# Reshaping a nanobody against a bacterial ADP-ribosyltransferase family protein

The starting design was a 113-residue nanobody directed at a bacterial HYD1 signature containing ADP-ribosyltransferase family protein. Nothing here was measured: all structures and outcomes are predictions.

Target sequence: MAEDTDKNENPETLYHYTNAEGQKAILESQKLKPSLKEQNPQDARYGDGQYLTDIKPNTKSKPQISRALVGLPYHGARFSHYIEIDVKDLDVQEGRKHVYVVKNDEDLDLSERIVSSGENTK

Starting nanobody: DVQLQASGGGSVQAGGSLRLSCVASQNIDDNMSMGWYRQVPGSQRERVALIIGDVITYAGSVEGRFTISRDNAKNSIYLQMNNLKPEDSAVYYCRASKSGSYWGQGTQVTVSS

Residues are numbered sequentially along each chain, without an antibody numbering scheme.

The nanobody sat across a target helix and a strand with its preceding loop. At the helix, binder Ile52, Val55 and Thr57 from CDR2 rested against Leu27, while framework Arg47 reached Glu28 and nearby Gln30. Along the strand, binder Asn31 paired its backbone with Ser117. At the loop, binder Arg45, Arg95 and Trp103 gathered around Glu112.

Each variant was made from the best design so far, called the template.

## 1. Val55→Leu and Ile56→Trp

Summary for Val55→Leu with Ile56→Trp: a predicted setback. In CDR2, Val55 had leaned on target Leu27, while Ile56 had no consistent partner. The variant could not be placed reliably, so neither enlargement could be singled out, and both were dropped.

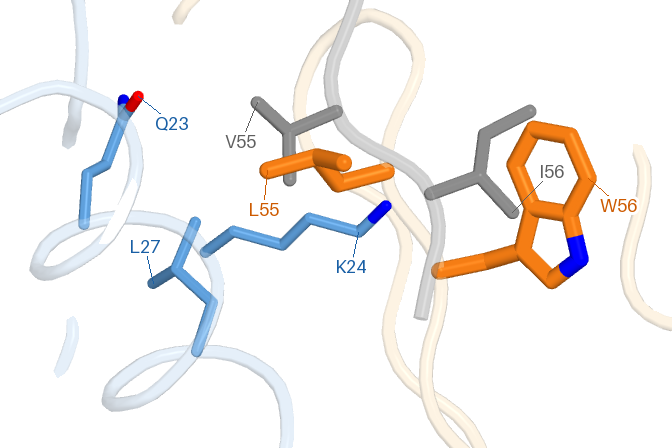
Val55→Leu and Ile56→Trp near target Gln23, Lys24 and Leu27, with old side chains gray, new ones orange and target residues blue. The close-ups each come from a single predicted structure, whose polar contacts are dashed; the text follows the consensus of the predictions, so the two can differ.

## 2. Ser97→Arg

Following Ser97→Arg, predicted binding was enhanced. This CDR3 position still lay against target Val115, but now also formed a salt bridge with Asp86 and a hydrogen bond to the Glu112 backbone. Reaching Asp86 with a long, positive side chain plausibly outweighed losses elsewhere, including binder Arg45's salt bridge. The variant became the template.

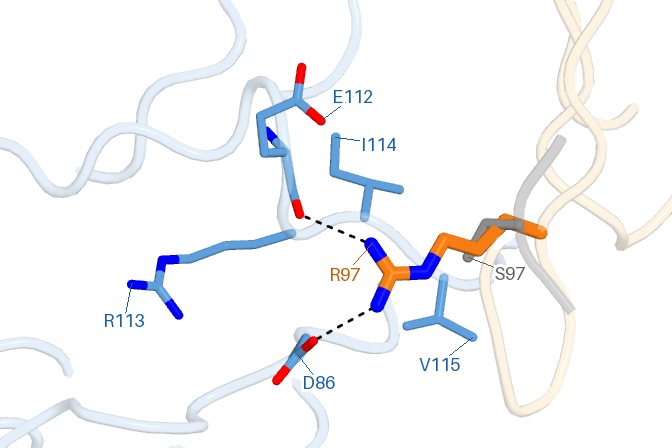
Ser97→Arg with target Asp86, Glu112 and Val115.

## 3. Asp29→Ser and Lys98→Leu

Engineered into the template, Asp29→Ser and Lys98→Leu preserved predicted binding. Position 29 in CDR1 had no lasting target contact in either form, and position 98 in CDR3 only grazed target Val115. Neither substitution was kept.

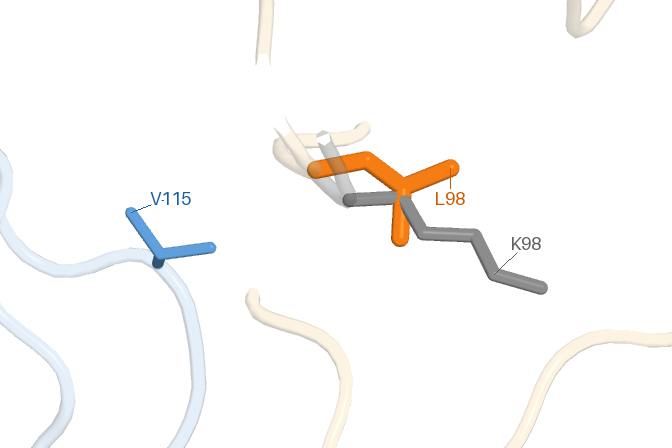
Lys98→Leu beside target Val115.

## 4. Met32→Asn

The predicted effect of Met32→Asn was much stronger binding. Its own contacts did not explain the gain: methionine brushed target Val115, and asparagine brushed Val115 and Ser116. Hydrogen bonds shifted elsewhere, with binder Tyr37 regaining the target Ser111 backbone, so this CDR1 substitution may have acted indirectly. It was carried forward.

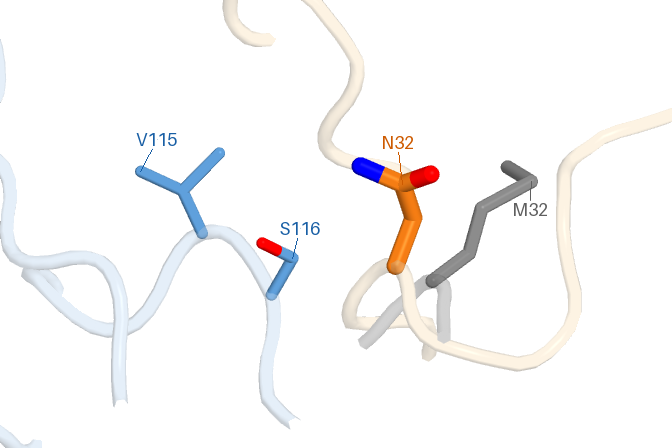
Met32→Asn beside target Val115 and Ser116.

## 5. Ser33→Ala

In summary, Ser33→Ala was computed to be neutral. Both residues joined the CDR1 backbone to that of target Val115 through a hydrogen bond, which needs no serine hydroxyl. The template retained serine.

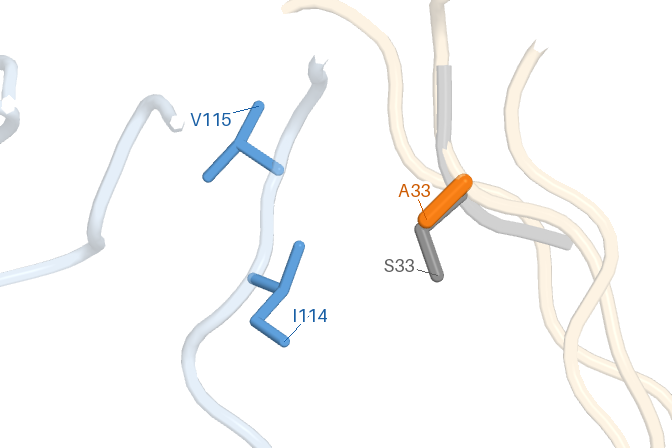
Ser33→Ala with target Ile114 and Val115.

## 6. Ile52→Tyr

After Ile52→Tyr, modelled binding was greatly reduced. In CDR2, isoleucine had nestled against target Ile114, Ser116 and Ser117. Tyrosine exchanged Ser116 for Leu27 and hydrogen-bonded to Gln30, while binder Tyr37 lost its packing against target Glu112. The larger ring may have fitted poorly despite its new contacts, and Ile52 stayed.

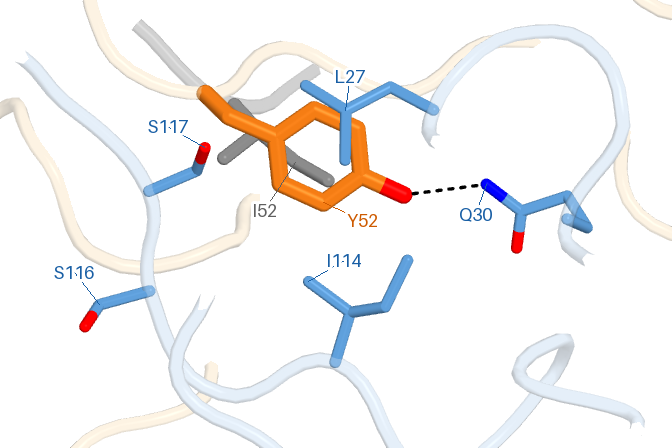
Ile52→Tyr among target Leu27, Gln30, Ile114 and Ser117.

## 7. Arg97→Asp

Introduced into the template, Arg97→Asp sharply loosened predicted binding. The salt bridge to target Asp86 vanished, and the nanobody adopted a different pose, with Asp97 merely skimming target Tyr82 and Ser116. A short, negative side chain probably could not settle beside an acidic partner. Arginine was retained.

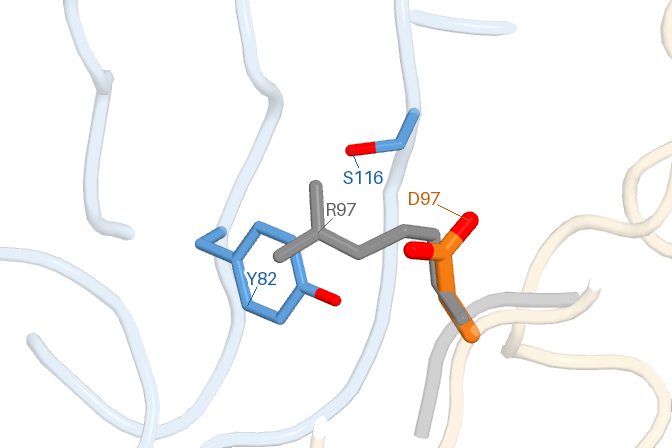
Arg97→Asp near target Tyr82 and Ser116, with the old binder laid onto the new pose.

## 8. Asn31→Trp

The expected effect of Asn31→Trp was far weaker binding. Asparagine had tucked CDR1 against target Ser117 and paired with its backbone. With tryptophan, no dependable binding arrangement emerged, perhaps because the bulky ring obstructed that close approach. The variant was discarded.

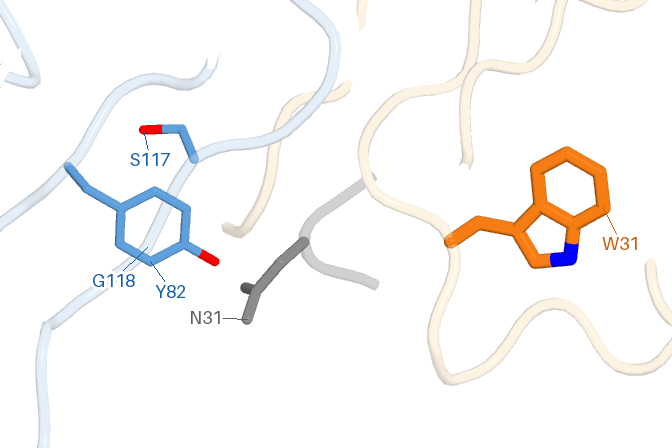
Asn31→Trp laid onto the earlier design's pose, near target Tyr82, Ser117 and Gly118.

## 9. Asn31→Ser

Summary for Asn31→Ser: a setback in predicted binding. Serine preserved the backbone pairing with target Ser117 but no longer packed against it, and binder Arg97 lost packing against target Asp86. These losses may have contributed, though the cause was uncertain. The template kept asparagine.

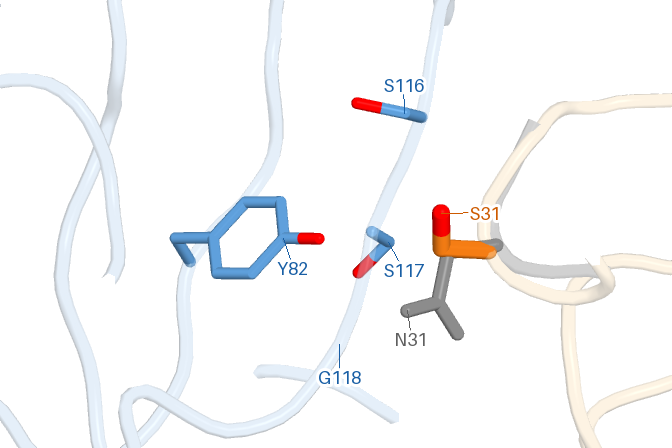
Asn31→Ser with target Tyr82, Ser116 and Ser117.

## 10. Arg97→Lys

Following Arg97→Lys, computed binding was essentially unaltered. Lysine reproduced both the salt bridge to target Asp86 and the packing against Val115. Together with the serine and aspartate results, this suggested that a positive charge on a long side chain was what mattered. Arg97 remained.

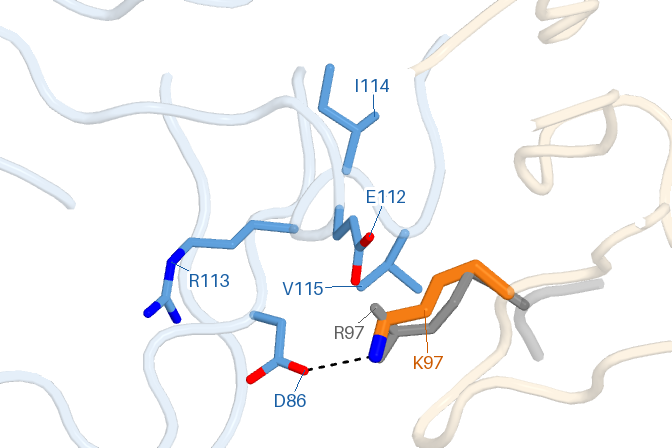
Arg97→Lys with target Asp86, Glu112 and Val115.

## 11. Ser33→Ala and Gly53→Leu

Built into the template together, Ser33→Ala and Gly53→Leu tightened predicted binding. Ala33 maintained the backbone bond to target Val115. In CDR2, leucine reached target Ser117 where glycine had made no stable contact, and binder Asn31 regained a hydrogen bond to the Ser117 backbone.

Since Ser33→Ala alone had been neutral on this template, the gain probably depended on the added packing of Leu53, alone or in concert with alanine. Both entered the template.

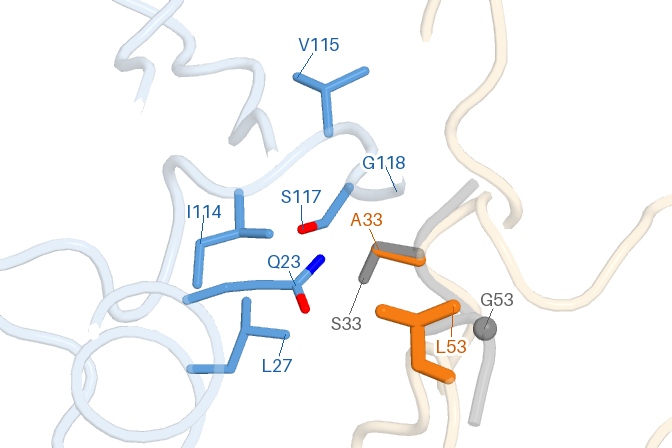
Ser33→Ala and Gly53→Leu with target Leu27, Val115 and Ser117.

## 12. Asn31→Leu

The modelled effect of Asn31→Leu was much weaker binding. Leucine is close to asparagine in size but lacks the polar amide, and the hold on target Ser117 gave way to a complex with no trustworthy placement. A hydrophobic group seemed ill suited to this stretch of backbone, and it was not kept.

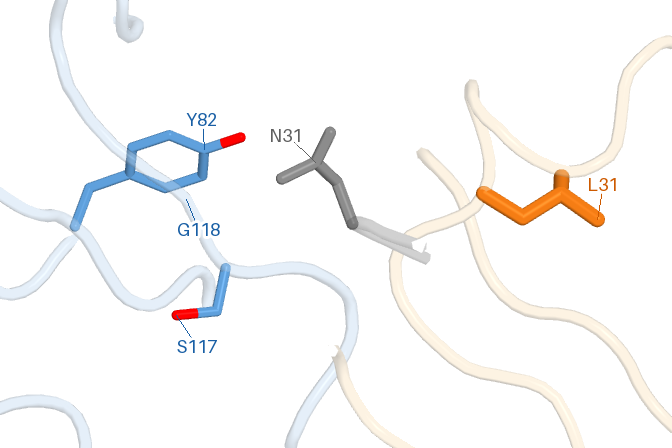
Asn31→Leu laid onto the earlier design's pose, beside target Tyr82, Ser117 and Gly118.

## 13. Asn31→Ile

Asn31→Ile amounted to a large predicted setback. Again the nanobody could not be positioned with confidence. Like leucine, this branched hydrocarbon may have crowded target Ser117 while offering no side-chain hydrogen bond. The template was unchanged.

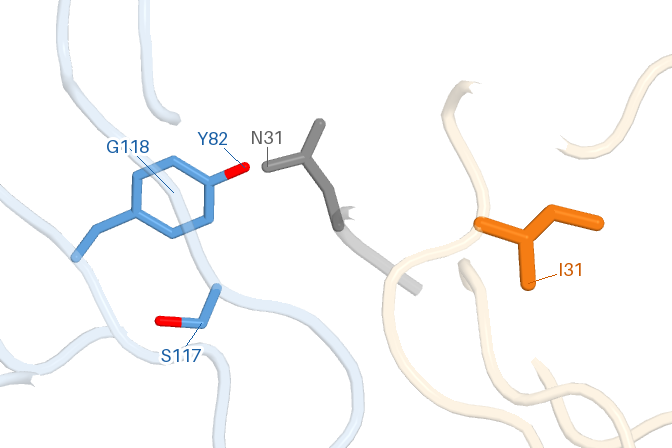
Asn31→Ile laid onto the earlier design's pose, with target Tyr82, Ser117 and Gly118.

## 14. Leu53→Val

After Leu53→Val, predicted binding stayed about the same. Valine still met target Ser117 and also touched Leu27, suggesting that a smaller aliphatic group could serve equally well between strand and helix. Leu53 stayed in the template.

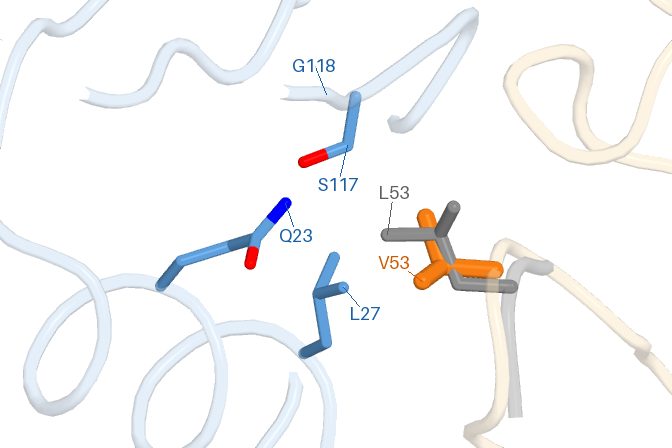
Leu53→Val among target Gln23, Leu27 and Ser117.

## 15. Asn31→Gly

Placed in the template, Asn31→Gly preserved modelled binding. Glycine gave up the side-chain contacts with target Ser117 but kept the backbone pairing, which therefore looked like the essential feature. The contacts did not explain why serine, tried on an earlier template, had been tolerated less well. Asn31 was retained.

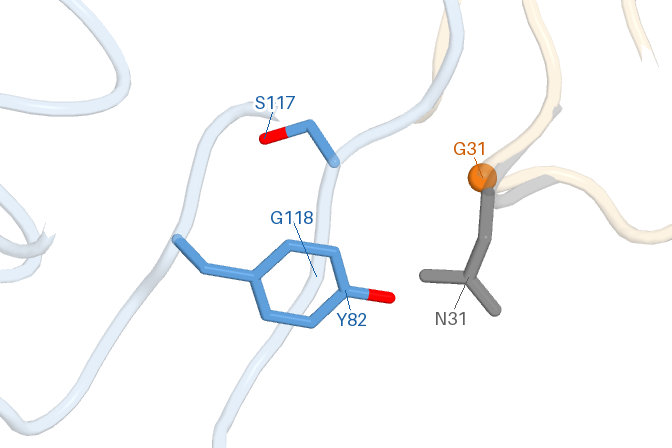
Asn31→Gly near target Tyr82, Ser117 and Gly118.

## 16. Thr57→Val

The predicted effect of Thr57→Val was stronger binding. Threonine had only grazed target Gln30, whereas valine settled against it. Replacing a hydroxyl with a methyl group keeps the branched shape and may have made this CDR2 position easier to bury. The variant became the template.

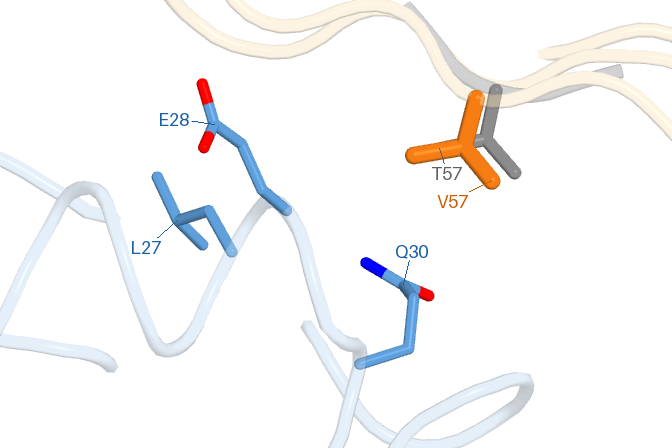
Thr57→Val beside target Leu27, Glu28 and Gln30.

## 17. Leu53→His

Summary for Leu53→His: a major computed setback. Leucine's packing against target Ser117 gave way to glancing contacts with Gln23, Leu27, Ser117 and Gly118. Binder Asn31 traded a hydrogen bond to target Ser117 for one to Tyr82, and binder Tyr37 let go of target Glu112. The flat, polar ring apparently could not replace an aliphatic group, so leucine stayed.

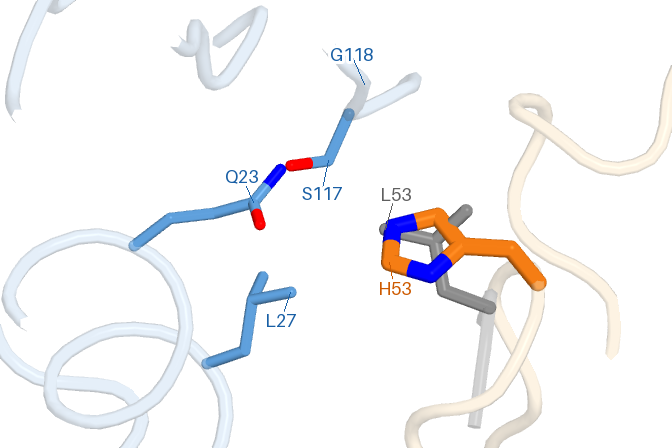
Leu53→His among target Gln23, Leu27, Ser117 and Gly118.

## The final design

The best design was variant 16, which combined Met32→Asn, Ser33→Ala, Gly53→Leu, Thr57→Val and Ser97→Arg. It was predicted to bind far better than the starting nanobody, with a confidently modelled interface.

Final sequence: DVQLQASGGGSVQAGGSLRLSCVASQNIDDNNAMGWYRQVPGSQRERVALIILDVIVYAGSVEGRFTISRDNAKNSIYLQMNNLKPEDSAVYYCRARKSGSYWGQGTQVTVSS

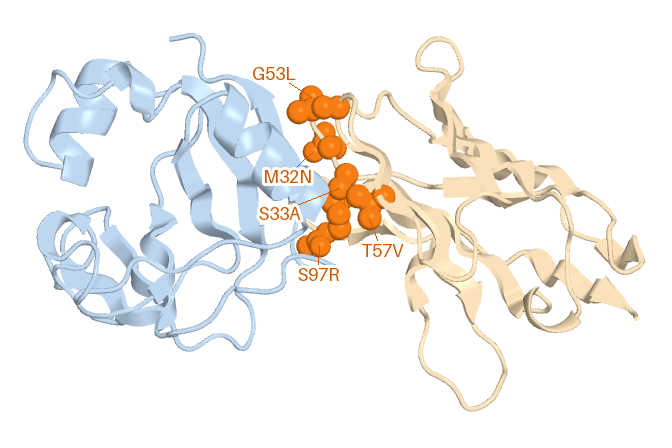
The whole final complex, with the target pale blue, the binder pale orange and side chains that differ from the start as orange spheres.

## What this target wants from a binder

The predictions favored backbone pairing along the target strand, with binder positions 31 and 33 meeting Ser117 and Val115. Position 31 accepted asparagine or glycine, and position 33 serine or alanine. Between them, asparagine did far better than methionine despite little direct contact.

Across the helix and strand, they favored aliphatic side chains in CDR2: isoleucine at 52, leucine or valine at 53, and valine at 57, with the original Val55 against target Leu27 and Glu28. They also favored arginine or lysine at binder position 97, facing target Asp86. Salt bridges from binder Arg95 to target Glu112 and from binder Asp54 to target Lys24 supported the final model, as did contacts from framework Tyr37 and Arg47, although these positions were never varied.

The choices predicted to be most harmful were bulky hydrophobic residues at 31, tyrosine at 52, histidine at 53 and aspartate at 97. Serine at 31 and the pairing of Leu55 with Trp56 were also disfavored.